The target is an IclR family transcriptional regulator from Comamonadaceae.

Target sequence: MVSASRLPAPKRGTQSVDRALALLRLVAARHADGLPLCQLVQTSGLERTTVYRLVSALVTAGLLQREPGAAAYRLGNEAMALGLAALQRPPLIEQCRPVMKALARRAGEPVFLVARSGDYSHCLHLEEGPRPVCSFAKTVGSLRLLGLGVPSFTLLARMEDAAIAAHYARHAGEYQEHRLTRPKLQRWIAQTREQGYAQITAQGLSGVGLRFALGSCGDAALGFVAPTARIPRSRGPALAALLRQELARL

Starting minibinder: DKEEKLQAFLEQYEDLLIDYADIMAAGSAGGVKNPNGKTDFDIYLEELEDYLKDFQKFLEEYA

Computed backbone of the complex, before any changes:
């Protein structure tokens, strides 16, 4: 009788939930294109059978949906319903809209509102201001890693150094695709902490961002993002001052 | 404005110099391979190559 008296220890109480939520967030980050099962397995580092079981449960719950013929997943209707319910209290977008309109008018640049969700930020709203918004307007409604967005970088910079290191390690491949090395990350974190706002230039875009909190919503951030020539380094202090002034009115 | 774009390229070049210095200051740690098999220096070189291509294109348009 092979080890019948030594059954495998039960899972920790939250391990399956933690894994399912992580898979849900991975799919959410790729909702626009869909995320194939093989990429979920590869990115999560979990066994294929474990990923399939957890994803199937999420599909049954309506949080995910499977695309016909592609073996790919997107967010389902339950995710939409939960998001709509959450937006009713606090009404973050409606409370921030007047501030964002003022910021966009005064700076002449588009203003982005983001909110943190784990390792990611959601782009909740954009105010275009007096100038047309270019291709980066496609970011509204999408998820980004905290270190890949200008406003969200201020959310990353608040984390403890050990948590930042772990965050980077979990997402190193994606950060490296965007040319964010560990030394560069450390320099940007130190700079953000020292000056009290983020000023980031990457991939032809530059921006200035500042975090804030609004009631029970958790951490959020506002920021300007525009083509690099429009936001030189010297413009940073003035844009940060505008953010501080208008955020004080909340 | 071409002058504003040139200033942006000069600021990006300064950032690349700082990035290089940071990698060199990390010493052997800067040479440690990431999970994807690239070192931080390899990634820096890719960004430098992208920068040089973009700047060359800008100079051709400026002329």
């Amino acid at each position: 009788m092979v080890s019948a008296s030594r059954l495998p220890a039960p899972k920790r109480g939250t391990q399956s939930v933690d894994r399912a939520l992580a898979l849900l967030r991975l799919v959410a980050a790729r909702h626009a294109d869909g995320l194939p099962l093989c990429q979920l397995v590869q990115t999560s580092g979990l066994e294929r059978t474990t990923v399939y079981r957890l994803v199937s449960a999420l599909v049954t719950a309506g949080l995910l949906q499977r695309e016909p013929g592609a073996a790919a997943y997107r967010l389902g209707n339950e995710a939409m319903a939960l998001g709509l319910a959450a937006l009713q209290r606090p009404p973050l977008i409606e409370q921030c809209r007047p501030v964002m309109k003022a910021l966009a008018r005064r700076a002449g640049e588009p203003v982005f509102l983001v909110a943190r969700s784990g390792d990611y930020s959601h782009c909740l709203h954009l105010e275009e201001g007096p100038r047309p918004v270019c291709s980066f307007a496609k970011t509204v409604g999408s998820l980004r890693l905290l270190g890949l967005g200008v406003p969200s970088f201020t959310l990353l910079a608040r984390m403890e150094d050990a948590a930042i290191a772990a965050h980077y390690a979990r997402h190193a491949g994606e950060y490296q695709e965007h040319r964010l090395t560990r030394p560069k990350l450390q320099r940007w974190i130190a700079q953000t902490r020292e000056q009290g706002y983020a000023q980031i230039t990457a991939q032809g875009l530059s921006g200035v961002g500042l975090r804030f909190a609004l009631g029970s919503c958790g951490d959020a951030a506002l920021g300007f993002v525009a083509p690099t020539a429009r936001i030189p380094r010297s413009r940073g202090p003035a844009l940060a001052a505008l953010l501080r002034q208008e955020l004080a009115r909340l | 404005d071409k002058e504003e774009k040139l200033q942006a390229f000069l600021e990006q070049y300064e950032d690349l110099l700082i990035d290089y210095a940071d990698i060199m200051a990390a010493g052997s740690a800067g040479g440690v391979k990431n999970p994807n098999g690239k070192t931080d220096f390899d990634i820096y070189l890719e960004e430098l190559e992208d920068y040089l291509k973009d700047f060359q294109k800008f100079l051709e348009e400026y002329a």

Every structure and binding outcome here is a computer prediction, not a measurement.

## Trial 1: Asp40Tyr

Q: Asp40, in the binder's second helix, rests against the target's Thr181. What does Asp40Tyr do?

A: Predicted affinity decreases, and the starting design remains the incumbent. The variant has no reliable bound position, perhaps because an aromatic ring fits poorly where a short side chain sat.

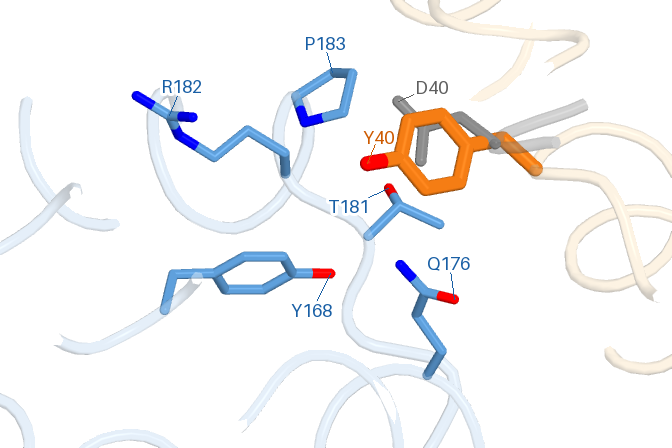
Asp40Tyr near target Gln176, Thr181 and Pro183, with the old side chain gray, the new one orange and target residues blue. In every panel, a dashed line is a polar contact in that particular model; the discussion ignores those that don't recur across predictions.

## Trial 2: Two amides

Q: The binder's Glu11, in the first helix, packs and hydrogen-bonds with target Arg233. Its Ile43, in the second, lies against target Gln176, Arg179 and Thr181. How do Glu11Gln and Ile43Asn fare?

A: The pair greatly underperforms in silico, with no convincing placement on the target. Losing a negative charge beside arginine, losing hydrophobic packing, or both could be responsible.

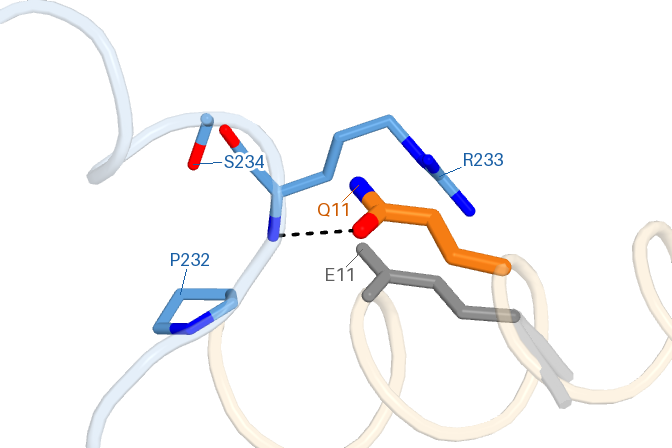
Glu11Gln beside target Pro232, Arg233 and Ser234.

## Trial 3: Asn36Lys

Q: Asn36, in the loop between the binder's helices, hydrogen-bonds to target Gln176. What follows from Asn36Lys?

A: The variant is a poorer predicted binder. Lys36 makes a salt bridge to target Glu177, but the hydrogen bond disappears, as does the contact between binder Pro35 and target Ala172. In this design, the new bridge may not repay those losses.

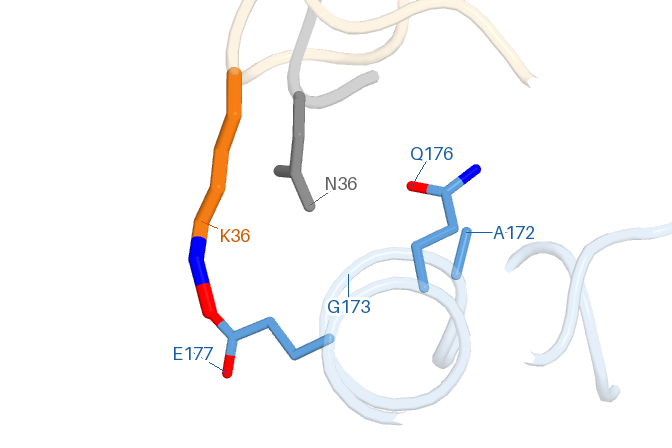
Asn36Lys with target Ala172, Gln176 and Glu177.

## Trial 4: Positions 36 and 50

Q: Asn36His changes the same partner of target Gln176, while Asp50Glu lengthens a second-helix acid that pairs with target Arg179. What is their joint effect?

A: The modelled interface deteriorates sharply, leaving no trustworthy pose. Glutamate keeps the charge, so its longer reach or the histidine ring in the loop may be the trouble.

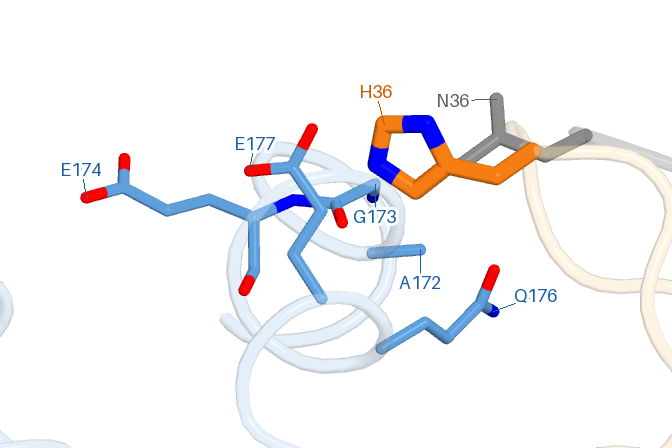
Asn36His, laid onto the earlier design's pose, near target Ala172, Gln176 and Glu177.

## Trial 5: Glu11Lys

Q: The binder's Glu11 engages target Arg233 through packing and hydrogen bonds involving the backbone. What about Glu11Lys alone?

A: Predicted affinity decreases steeply, and no dependable complex emerges. Lysine probably disrupts the hydrogen bonding while bringing a positive charge up to a positive arginine.

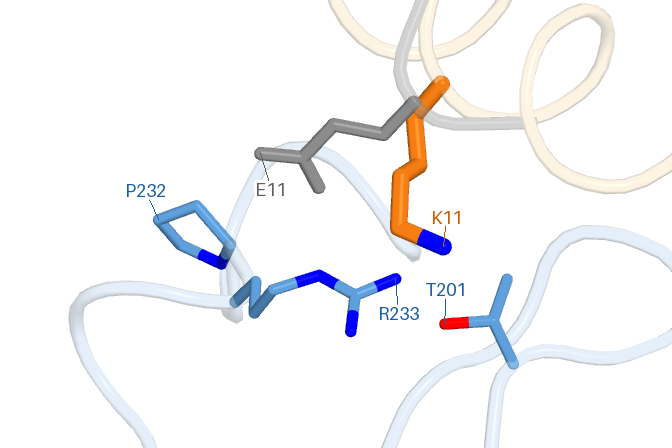
Glu11Lys with target Thr201, Pro232 and Arg233.

## Trial 6: Two shorter side chains

Q: Glu4, early in the binder's first helix, only grazes target Ala229, while binder Asp40 leans on target Thr181. How do Glu4Asp and Asp40Ser perform?

A: The combination is computed to be strongly unfavorable, and its placement is uncertain. Asp40 has the firmer contact to lose, making it the likelier cause, but the effects are not separated.

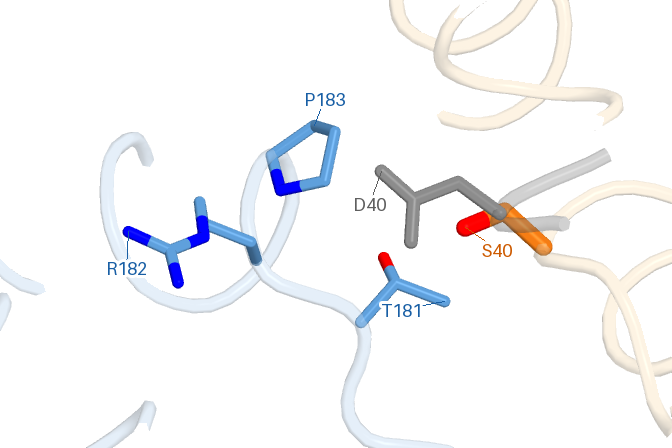
Asp40Ser beside target Thr181, Arg182 and Pro183.

## Trial 7: Positions 4 and 18

Q: In the binder's first helix, Glu4 skims target Ala229 and Ile18 sits against target Arg187. What happens with Glu4Ala and Ile18Leu?

A: This is a far better predicted binder, and it becomes the incumbent with both replacements. Ala4 and Leu18 keep the same partners, so their contacts do not explain the gain. Alanine and leucine both suit helices and might steady this one, though neither can take sole credit.

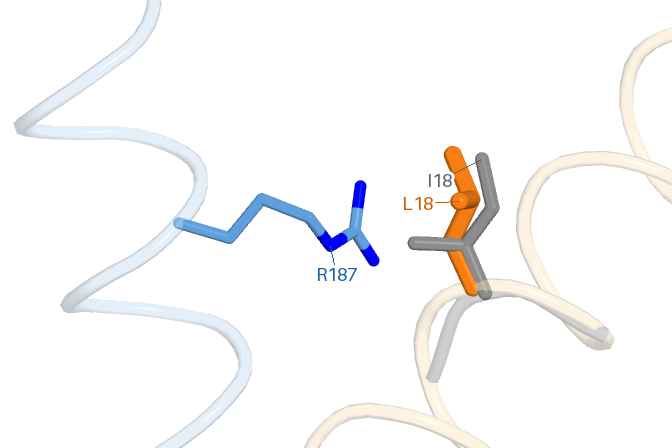
Ile18Leu next to target Arg187.

## Trial 8: Positions 8, 11, 12 and 43

Q: In the first helix, binder Ala8 meets target Thr228 and Ala229, binder Glu11 engages target Pro232 and Arg233, and binder Gln12 brushes target Thr201 and Thr228. What if Ala8Gly, Glu11Met and Gln12Tyr join Ile43Phe, at the contact with target Gln176, Arg179 and Thr181?

A: The variant underperforms the incumbent in silico by a wide margin and cannot be placed reliably. Glycine may loosen the helix, methionine cannot reproduce a carboxylate's hydrogen bonding, and either ring could crowd the interface.

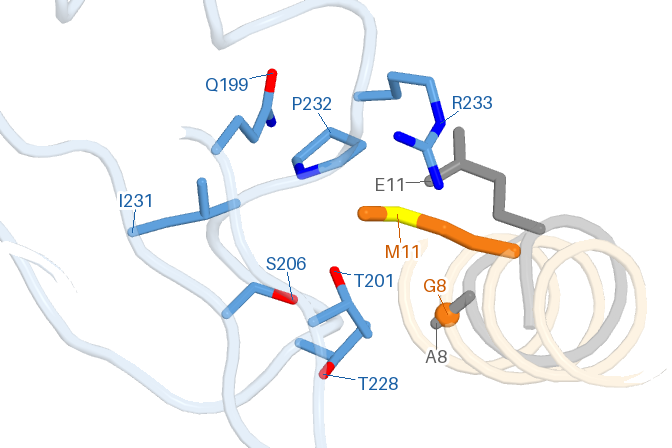
Glu11Met and Ala8Gly near target Thr228, Pro232 and Arg233.

## Trial 9: Two aspartates

Q: The binder's first-helix Asp15 forms a salt bridge with target Arg233, and its Asp40 touches target Thr181. Where do Asp15Lys and Asp40Glu lead?

A: To a large decrease in predicted affinity, with no well-defined bound arrangement. Charge reversal beside Arg233 is a plausible cause, although the longer acid at position 40 may contribute.

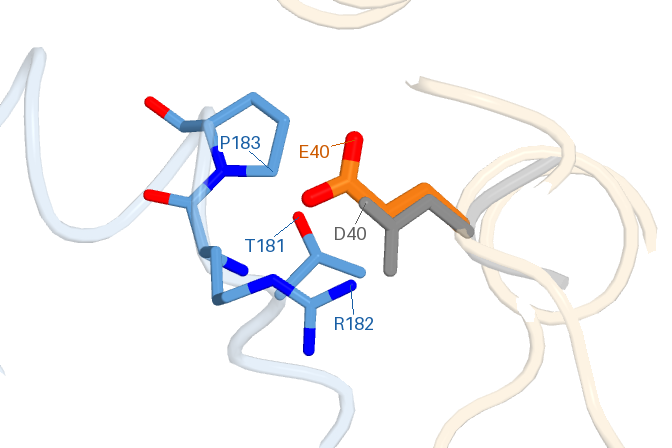
Asp40Glu, superimposed on the earlier design's pose, with target Thr181, Arg182 and Pro183.

## Trial 10: Two aromatics

Q: On the binder's second helix, Ile43 nestles among target Gln176, Arg179 and Thr181, and Glu46 pairs with that same arginine. What do Ile43Trp and Glu46Tyr bring?

A: The modelled interface deteriorates badly, and no credible pose remains. Tryptophan may be too bulky for the spot, while tyrosine lacks the charge needed for a salt bridge.

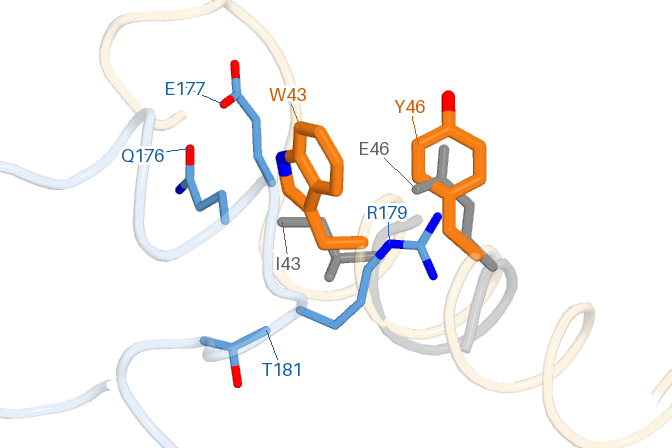
Ile43Trp and Glu46Tyr with target Gln176, Arg179 and Thr181.

## Trial 11: Both helices and the loop

Q: The binder's Glu11 holds target Arg233, and its Ile43 contacts target Gln176, Arg179 and Thr181. Its Gln12 only just reaches target Thr201 and Thr228, and its Asn36 now merely grazes Gln176. How do Glu11Lys, Gln12Leu, Asn36Leu and Ile43Thr fare together?

A: They make a much poorer predicted binder with no settled position. Glu11Lys was very damaging alone in the starting design and may suffice here, so little can be inferred about the others.

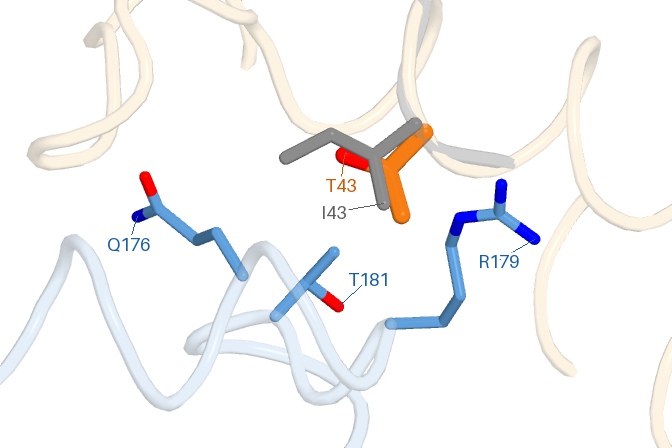
Ile43Thr, laid onto the earlier design's pose, among target Gln176, Arg179 and Thr181.

## Trial 12: Asp22Ala

Q: Asp22, in the binder's first helix, lies against target Arg187 and forms a salt bridge with it. What does Asp22Ala do?

A: Predicted affinity increases, and the replacement joins the incumbent. Ala22 gives up the bridge and rests on target Pro183. A methyl group plausibly suits proline's nonpolar ring, and the bridge may be dispensable because binder Asp19 can also pair with Arg187.

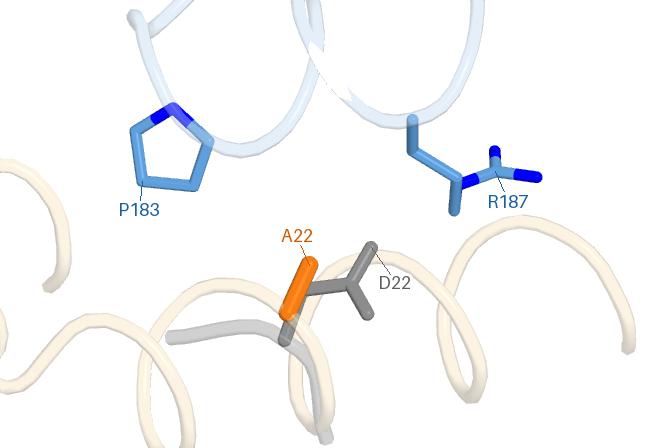
Asp22Ala with target Pro183 and Arg187.

## Trial 13: Positions 21, 35, 36 and 61

Q: In the binder's loop, Pro35 contacts target Ala172 and Asn36 lightly touches target Gln176. Its Ala21 and Glu61, in the first and second helices, have no lasting target contact. What comes of Ala21Glu, Pro35Ala, Asn36Lys and Glu61Lys?

A: The variant outperforms the incumbent in silico, and all four replacements carry forward. Lys36 forms a salt bridge with target Glu177, while the other three make no steady contact. That bridge also appeared when Asn36Lys lost on its own, so context seems to matter. Removing proline might let the loop accommodate lysine, but the helix replacements or earlier gains could also account for the difference.

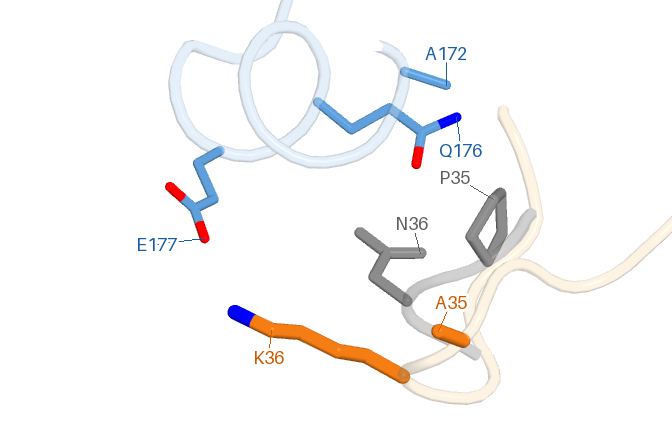
Asn36Lys and Pro35Ala near target Ala172, Gln176 and Glu177.

## Trial 14: Positions 18, 34, 43 and 46

Q: Binder Leu18 lies on target Arg187, and the loop's Asn34 hydrogen-bonds to target Gln176. Binder Ile43 meets target Gln176, Arg179 and Thr181, while binder Glu46 holds Arg179 by a salt bridge and a backbone hydrogen bond. What about Leu18Phe, Asn34His, Ile43Ala and Glu46Asn?

A: The set is computed to be highly unfavorable, with no reliable pose. Reduced packing and lost charge around Arg179 offer one explanation, though the new rings could also interfere.

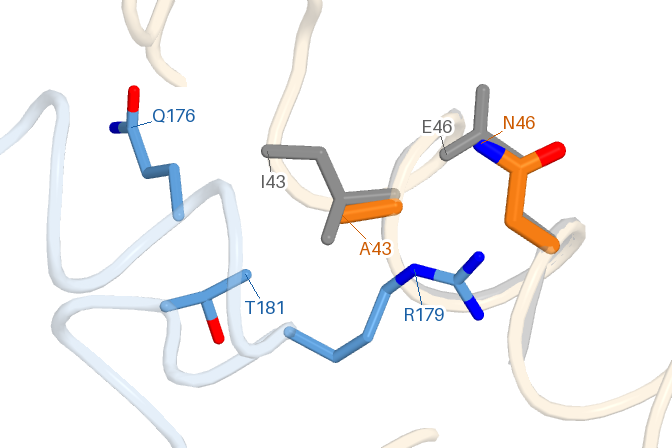
Ile43Ala and Glu46Asn, overlaid on the earlier design's pose, with target Gln176, Arg179 and Thr181.

## Trial 15: Gly30Ala

Q: Gly30 sits in the binder's loop without any persistent target contact. What is the effect of Gly30Ala?

A: Predicted affinity is essentially unchanged, and the incumbent keeps its glycine. Ala30 finds no steady partner either, suggesting that the extra methyl group is tolerated but has nothing to engage.

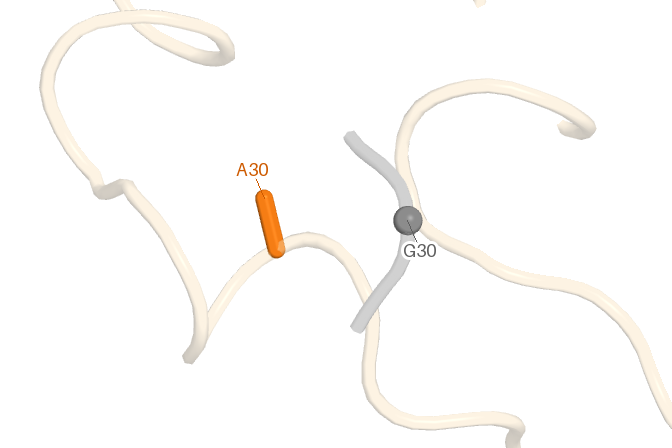
Gly30Ala, with the old binder laid onto the new pose and no target residue near enough to draw.

## Trial 16: Positions 4, 15, 18 and 40

Q: The binder's Ala4 brushes target Ala229, its Asp15 pairs with target Arg233, and its Leu18 and Asp40 rest on target Arg187 and Thr181, respectively. How do Ala4Leu, Asp15Glu, Leu18Phe and Asp40Arg perform?

A: The result is a far poorer predicted binder, modelled in a different pose. Leu4 has no stable contact. Glu15 packs and hydrogen-bonds with target Tyr52 and forms a salt bridge with target Arg66, while Phe18 meets target Pro68 and Arg40 meets target Gly69. These contacts probably reflect a lost fit at the original site, which cannot be pinned on one replacement.

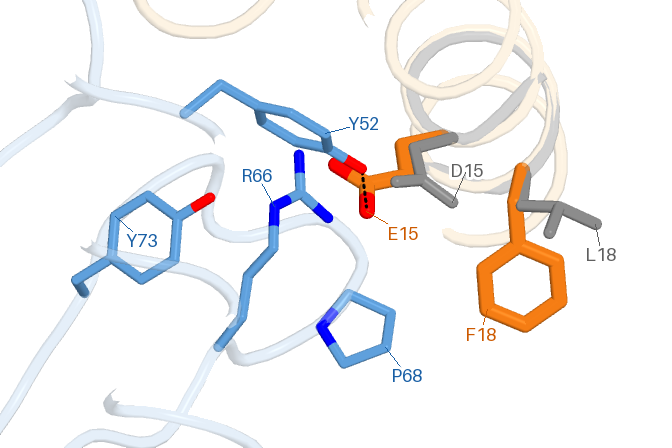
Asp15Glu and Leu18Phe, with the old binder laid onto the new pose, near target Tyr52, Arg66 and Pro68.

## What the target wants

The best design is the incumbent from trial 13, carrying Glu4Ala, Ile18Leu, Ala21Glu, Asp22Ala, Pro35Ala, Asn36Lys and Glu61Lys. It far outperforms the start in silico, and its interface is predicted with confidence.

Final sequence: DKEAKLQAFLEQYEDLLLDYEAIMAAGSAGGVKNAKGKTDFDIYLEELEDYLKDFQKFLEKYA

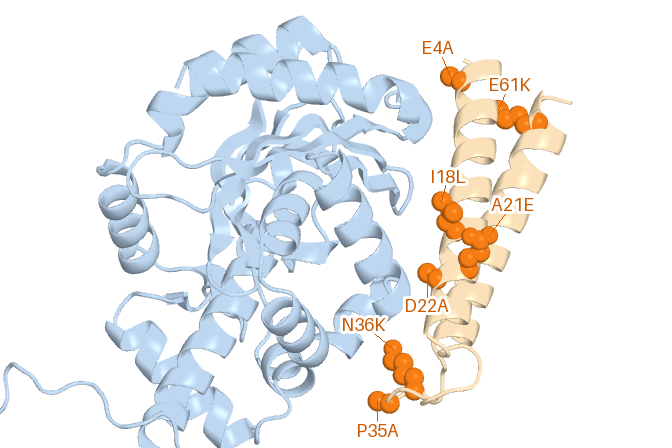
The final complex, with the target pale blue, the binder pale orange and side chains that differ from the start as orange spheres.

The predictions favor an acidic binder face opposite the target's basic residues. On the first helix, Glu11 hydrogen-bonds with target Arg233, Glu14 and Asp15 form salt bridges to it, and Asp19 pairs with target Lys184 and Arg187. On the second, Glu46 and Asp50 pair with target Arg179, and Glu47 with Lys184. Of these, only Glu11 is tested alone, and Glu14, Asp19 and Glu47 are never varied.

Between the charges, the models favor modestly sized side chains: Ala8 on target Thr228, Leu18 on target Arg187, Asp40 on target Thr181, and Ile43 among target Gln176, Arg179 and Thr181. Target Pro183 takes a nonpolar patch of binder Ala22, Ile23 and Ala26, with alanine preferred at 22 even over a salt-bridging aspartate. In the loop, Asn34 offers a hydrogen bond to target Gln176, and Lys36 reaches target Glu177, though that lysine is favored only alongside other replacements.

The predictions argue against lysine at binder position 11 and tyrosine at 40. With less certainty, because the replacements come in groups, they also discourage reversing the charge of Asp15, neutralizing Glu46, or trading Ile43 for an aromatic, polar or smaller residue.